Designing a minibinder against a LytTR-type domain protein

The target is an HTH LytTR-type domain-containing protein from Bacillota, possibly just one domain of it: MLLAQERIDATKQVTNQAFVFSIGSQTFTFDINDIYFVEASKLPHRLSLCTKDGQYEFYGRISELEKKYPMLTRISRACLVNIFNVKEIDFKKRSLYFDSELARNFTLGKAQKIKEKLKESTV

The starting binder is a helical miniprotein of 67 residues: QSAAEILRDISPEDKERLLRFLKRNSPEFRRSLPPVDSPDELERLSAAQLQRLIEAFDRAEEEEESQ

Predicted starting complex, target first:
Amino acid sequence: MLLAQERIDATKQVTNQAFVFSIGSQTFTFDINDIYFVEASKLPHRLSLCTKDGQYEFYGRISELEKKYPMLTRISRACLVNIFNVKEIDFKKRSLYFDSELARNFTLGKAQKIKEKLKESTV
Amino acid sequence: QSAAEILRDISPEDKERLLRFLKRNSPEFRRSLPPVDSPDELERLSAAQLQRLIEAFDRAEEEEESQ
């Protein structure tokens, strides 16, 4: 059985867009390049953000964040990732690895979108 | 993009799941497609047909996970 694995270097241009969210009266700002992924939790409209510096929870909708942050790639109904922070992709397992112990799975229908996003990085 | 290119990266296990989903779902959806009796025959679908199947499959699996 052959496994389809690809390693990715983040050599393509990356924007300096700020990723912004609020918790109560406080506003948090991150360089989008520091984001691994944002995903839905079990609670309605509650999202979990995973960054190089830690994890944060806030209220929001994946669909709204997808529209606001085109650099983030939707890999399932519940998850947006920064594909440029992914180090390895296993298409057979449908897994994106941000490091050896940090991974998220994409749905079958998102494989092509991920491939297209990677091809655009060479322009 | 051909159906073969799409299928290249899909595991045998996921191909079987797609086939099971196709056989268990709407006869109308199945009727619009050529006969497919094994995972290897998924290449008989056009890319557009395969993408529609995969989209329906993903939606059903994600709904099941949310319950």

The site on the target includes hydrophobic Leu108, its neighbours Thr107 and Gly109, and the basic residues Arg77, Lys92, Arg94, Lys110 and Lys115. All structures and binding effects here come from computation, not measurement.

Each mutant is compared with the parent sequence, the best design so far. In this discussion, residues numbered up to 67 belong to the binder, and higher numbers to the target.

Problem: Does pairing I10V in a loop with D58R in helix 4 cost us any binding?

Solution: Yes, a large loss is predicted. In the parent sequence, Ile10 rests against target Leu108, while Asp58 hydrogen-bonds to Thr107 and the backbone of Leu108 and Gly109. The mutant cannot be placed reliably. Arginine cannot accept hydrogen bonds as aspartate does, which may be the cause.

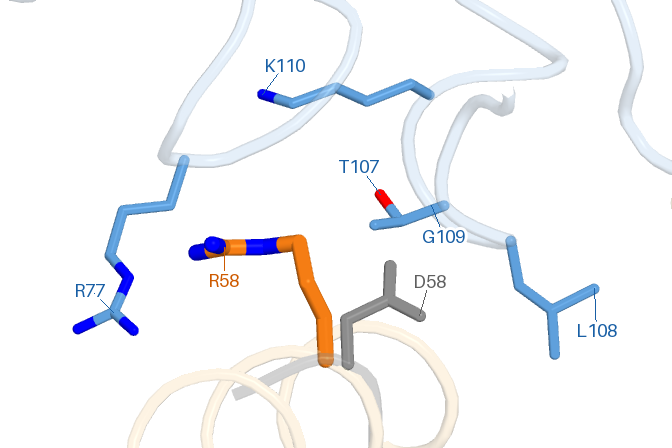
D58R laid onto the parent pose near target Thr107, Leu108 and Gly109, with the old side chain gray, the new orange and target residues blue. In every panel, a dashed line is a polar contact in that particular model; the text goes by what most predictions agree on, which may be fewer bonds.

Problem: Is D14E in helix 2, together with D58H, expected to enhance or reduce affinity?

Solution: It is expected to reduce it greatly. Asp14 forms a salt bridge with target Arg94 and touches Leu108, but the mutant has no dependable pose. Glutamate keeps the charge, so suspicion falls more on histidine, a poor mimic of Asp58.

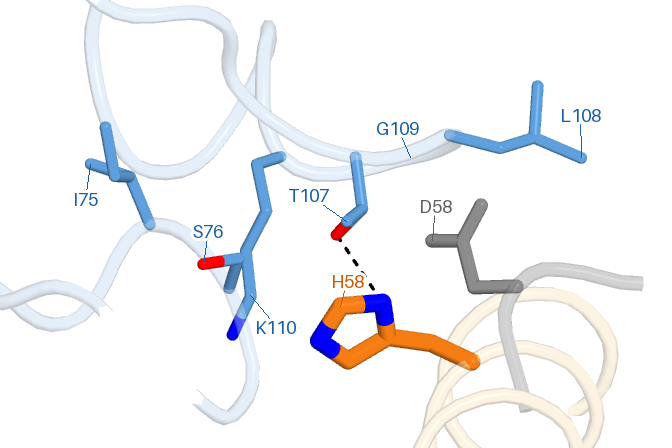
D58H beside target Ser76, Thr107, Leu108 and Gly109.

Problem: Would you expect D58M and E62Q, both in helix 4, to help the binder engage?

Solution: No, they should hinder it severely, and no convincing complex is predicted. Glu62 normally shares hydrogen bonds with target Arg77 and lies against Thr107. Removing both acids plausibly leaves helix 4 poorly matched to this basic surface.

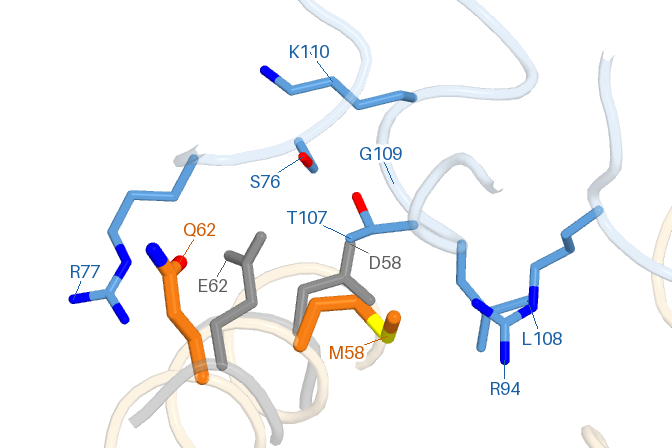
D58M and E62Q laid onto the parent pose near target Arg77, Thr107 and Leu108.

Problem: Does the loop substitution D9W, with D14M, cost us any binding?

Solution: Yes, predicted binding falls. Asp9 and Asp14 lose their salt bridges to target Lys115 and Arg94. Trp9 leans on Gln112 and Lys115, while Met14 only grazes Arg94 and Leu108. This packing apparently cannot replace the charge pairs.

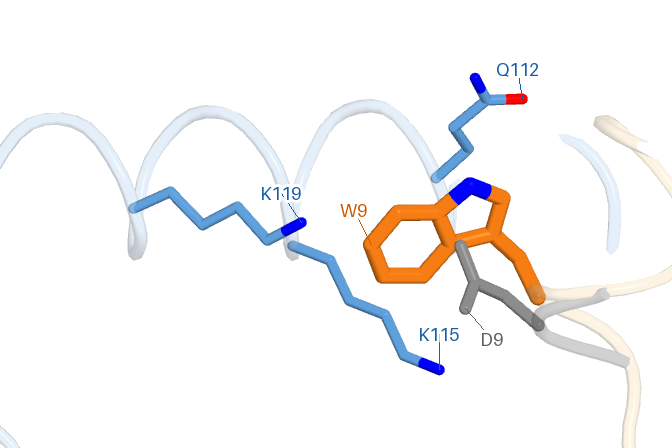
D9W near target Gln112 and Lys115, with the old binder laid onto the new pose.

Problem: Are I54L and E62R in helix 4 expected to be affinity-enhancing or affinity-reducing?

Solution: They are expected to be reducing. Leu54 touches target Leu108 as isoleucine does. Arg62, however, loses the hydrogen bonds with Arg77 and brings positive charge near Lys110, the likelier problem. Binder Asp58 also exchanges its hold on Leu108 for a salt bridge to Lys110.

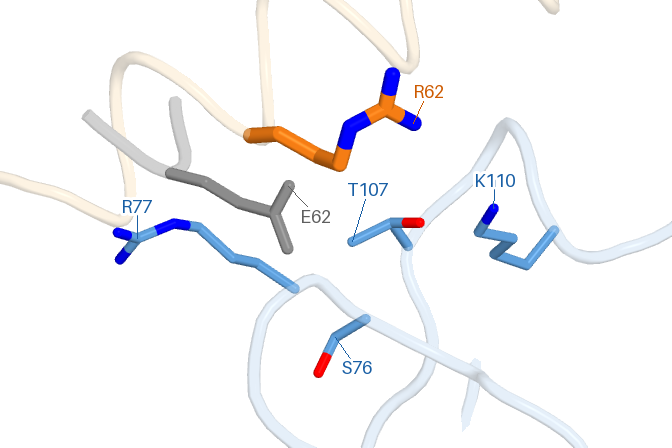
E62R beside target Arg77, Thr107 and Lys110.

Problem: Would you expect I10V alone to help engagement?

Solution: Yes, it is predicted to help, and it enters the parent sequence. The smaller valine still meets target Leu108, while Ser11 loses its packing against Lys92 and Asp14 against Leu108. These contacts do not explain the gain, but the result implicates D58R in the earlier pairing.

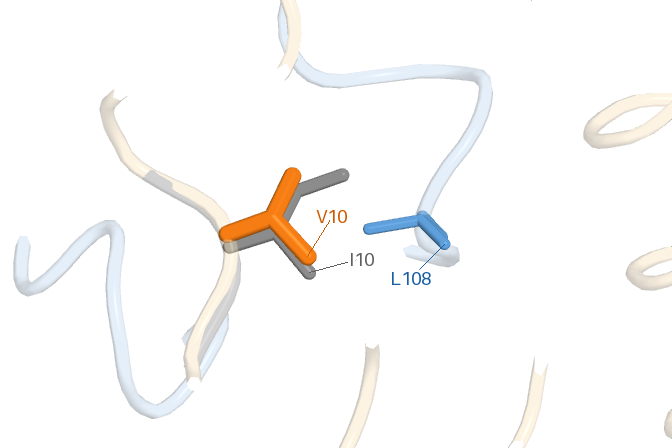
I10V beside target Leu108.

Problem: Does D9I, with S66Y in helix 4, cost us anything?

Solution: No, modelled binding holds about level, and the parent sequence stays. Ile9 trades the salt bridge with target Lys115 for packing against Ala111, Gln112 and Lys115. Tyr66, like serine, only brushes Arg77. A new salt bridge from binder Glu61 to Arg94 may compensate.

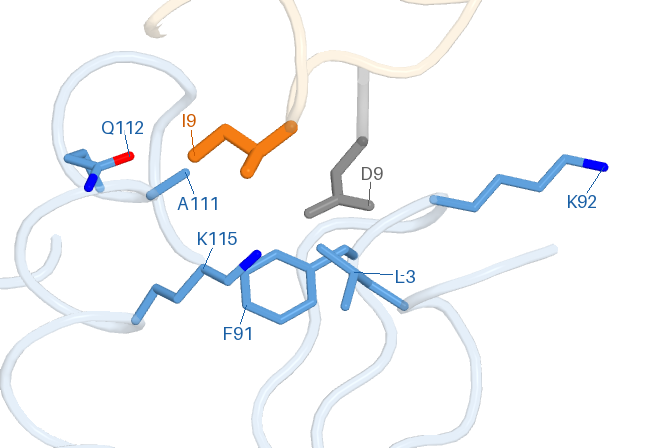
D9I among target Phe91, Ala111, Gln112 and Lys115.

Problem: Are D58E and E61R in helix 4 expected to enhance or reduce affinity?

Solution: A steep reduction is expected, with no trustworthy pose. Glutamate keeps the charge of Asp58 but may be too long for its hydrogen bonds to the target backbone. Arg61 could also repel target Arg94, which Glu61 skims, so the blame cannot be divided.

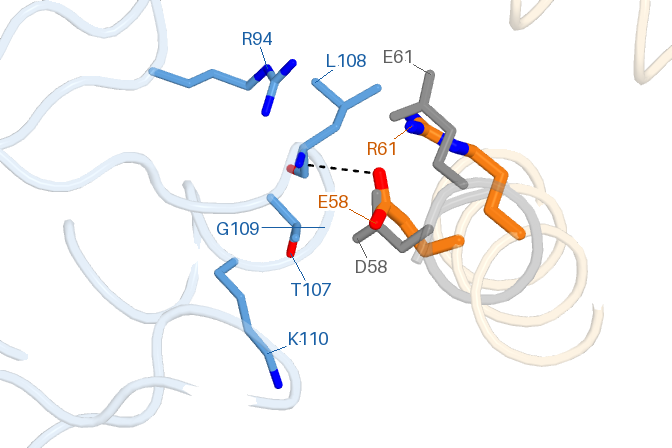
D58E and E61R near target Arg94, Thr107, Leu108 and Gly109.

Problem: Would you expect V10T with E62K to help engagement?

Solution: No, the pair is predicted to hinder it badly. Threonine resembles valine in shape but is polar, and it scarcely reaches target Leu108. Lys62 still lies against Arg77 but lacks the hydrogen bonds of glutamate, echoing E62R.

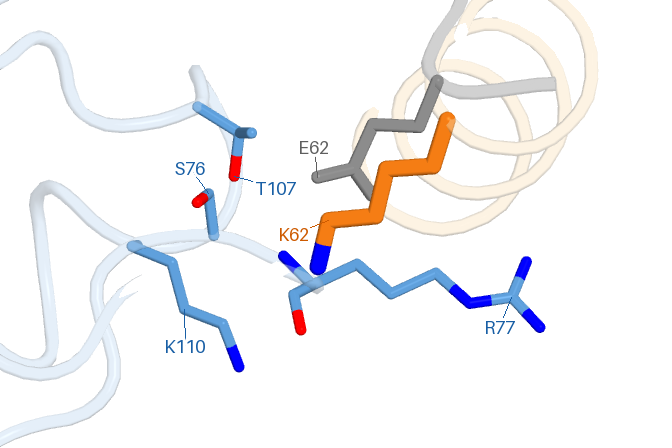
E62K beside target Arg77, Thr107 and Lys110.

Problem: Do D9F and D58L cost us any binding?

Solution: Yes, the computed loss is large, and the mutant's placement is uncertain. Phenylalanine cannot form a salt bridge with target Lys115. Leucine roughly matches Asp58 in shape but offers no side-chain hydrogen bonds, suggesting that shape is not enough there.

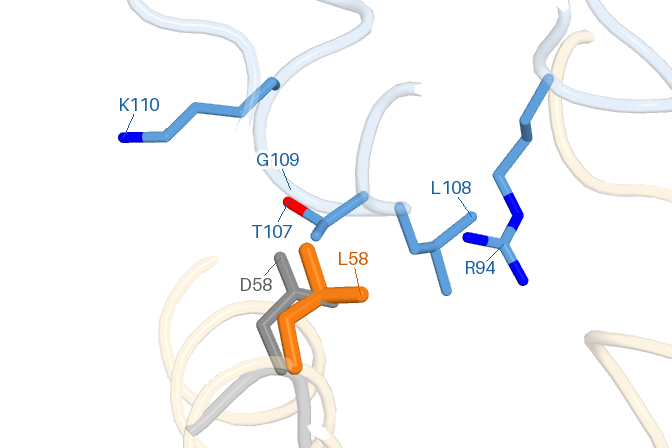
D58L laid onto the parent pose near target Thr107, Leu108 and Gly109.

Problem: Are R8E in helix 1 and P27E in helix 2 expected to enhance or reduce affinity?

Solution: They are expected to enhance it, and both are kept. Glu8 preserves the backbone hydrogen bond to target Lys92 while removing a positive charge near Lys115. Position 27 has no lasting target contact before or after. Reduced repulsion or a steadier helix without proline could each contribute.

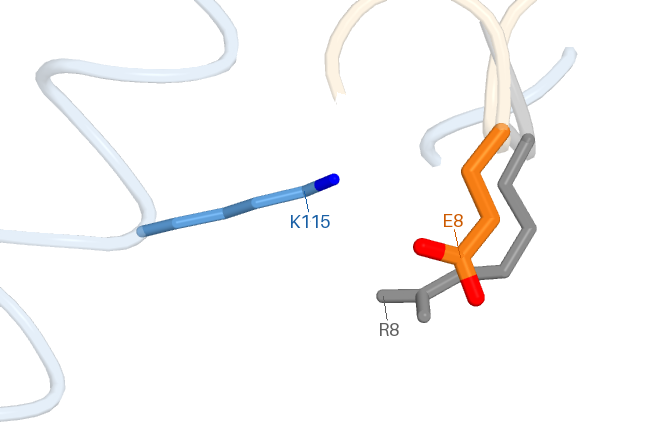
R8E beside target Lys115.

Problem: Would you expect the loop substitution S46T to help engagement?

Solution: No, predicted engagement seems unaffected, so Ser46 stays. Neither side chain makes consistent contact with the target.

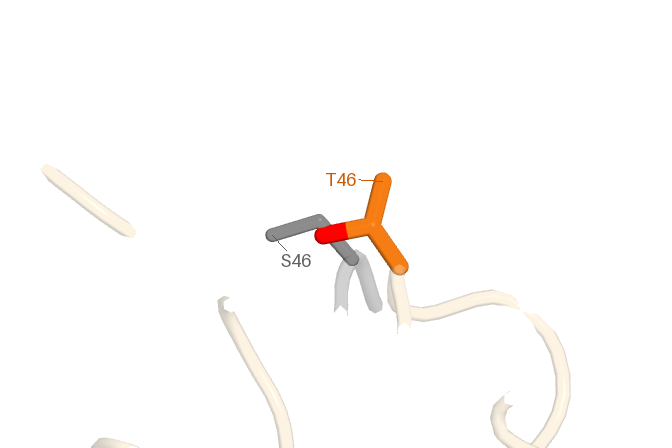
S46T, with no target residue close enough to draw.

Problem: Does D14F cost us any binding?

Solution: Yes, predicted binding drops sharply, and no reliable pose emerges. A bulky, uncharged ring replaces the partner of target Arg94. Losing that salt bridge is a likely cause, perhaps along with crowding.

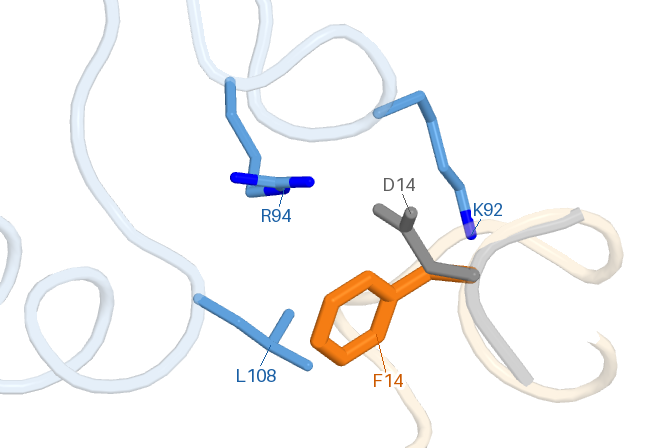
D14F laid onto the parent pose near target Lys92, Arg94 and Leu108.

Problem: Is R17I in helix 2 expected to be affinity-enhancing or affinity-reducing?

Solution: It is expected to be strongly reducing, even though it removes a positive charge near target Arg94. Ile17 makes no persistent target contact, and packing is lost between Asp58 and Leu108 and between Glu62 and Thr107. Arg17 may support the binder's own structure, though the contacts do not establish this.

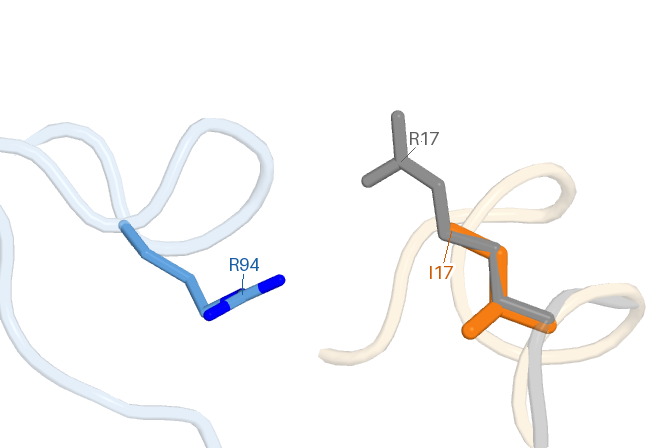
R17I beside target Arg94.

Problem: Would you expect Q51M and R59E in helix 4 to help engagement?

Solution: Yes, they are predicted to help, and both join the parent sequence. Met51 lightly touches target Gly109, where glutamine has no regular contact. Position 59 stays off the interface, but its charge reversal may suit the basic site from a distance. Either substitution could be responsible.

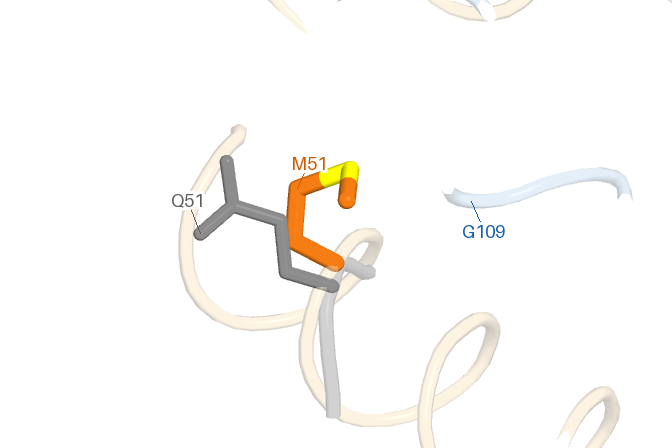
Q51M beside target Gly109.

Problem: Does the loop substitution S11M, with the reversion M51Q, cost us any binding?

Solution: Yes, modelled binding weakens. The pose shifts, position 11 moves from target Lys92 to Phe91, and Glu8 loses its hydrogen bond to Lys92. Gln51 gives up the light touch on Gly109. New packing by binder Glu13 and Asp14 apparently does not make up the difference.

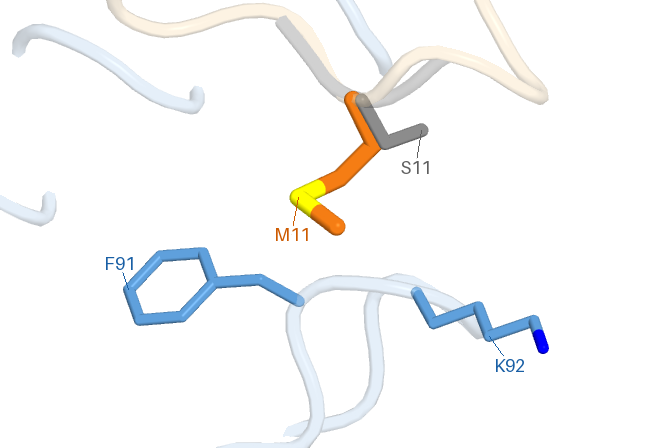
S11M near target Phe91 and Lys92, with the old binder laid onto the new pose.

Problem: Is K23R in helix 2 expected to enhance or reduce affinity?

Solution: It is expected to do neither, and is not kept. The charge is unchanged, and neither residue holds a contact with the target.

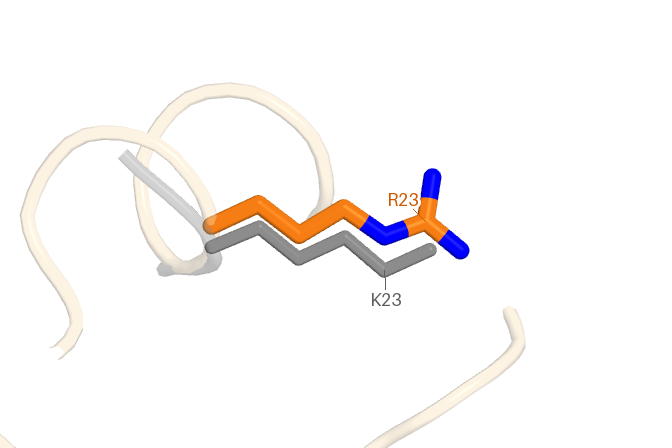
K23R, with no target residue near enough to show.

Problem: Would you expect R20E in helix 2 and P39V in helix 3 to help engagement?

Solution: No, computed engagement is about the same, and the parent sequence stands. Both positions remain off the interface. Making the binder more negative evidently does not guarantee a gain.

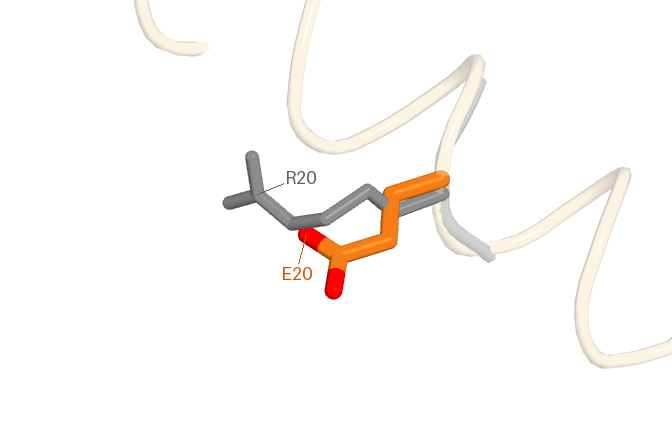
R20E, with the old binder laid onto the new pose and no target residue in range.

Problem: Do Q1Y at the N terminus and F57D in helix 4 cost us any binding?

Solution: Yes, a heavy loss is predicted. Tyr1 loses a faint contact with target Gln112. Asp57 gives up the ring that lies against Leu108, and neighbouring Asp58 stops packing there too. The loss of hydrophobic cover is the more plausible cause.

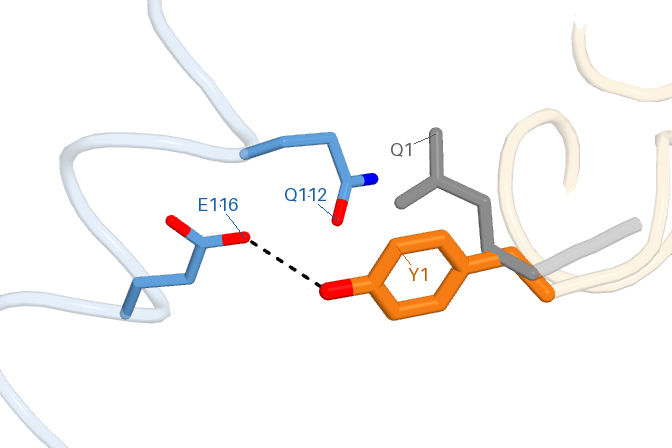
Q1Y near target Gln112 and Glu116.

The best design carries R8E, I10V, P27E, Q51M and R59E. Its interface is confidently modelled, and it is predicted to bind far better than the start: QSAAEILEDVSPEDKERLLRFLKRNSEEFRRSLPPVDSPDELERLSAAQLMRLIEAFDEAEEEEESQ

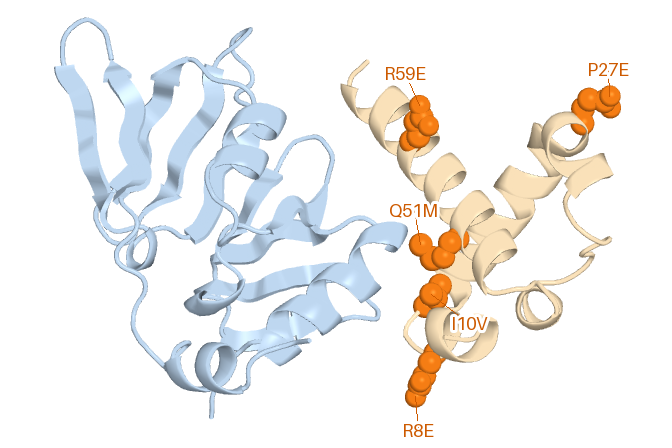
The final complex, with the target pale blue, the binder pale orange and side chains that differ from the start as orange spheres.

The predictions favor a binder that surrounds target Leu108 with hydrophobic side chains, here Val10, Leu18, Ile54 and Phe57, with valine preferred over isoleucine at position 10. They also favor well-placed acids: Asp58 against Thr107 and the backbone of Leu108 and Gly109, Asp14 against Arg94, and Glu62 against Arg77, which also pairs with Glu63 in the final model. Asp9 pairs with Lys115 but appears more replaceable. Glu8 with Glu27, and Met51 with Glu59, are favored as pairs.

The same predictions argue against replacing Asp58, since every mutant that does so fares far worse, although each carries another substitution. They also discourage a positive charge at binder position 62, a hydrophobic residue at 14, and polar replacements in the hydrophobic patch around target Leu108. Arg17 is best retained, despite its like-charged neighbour on the target.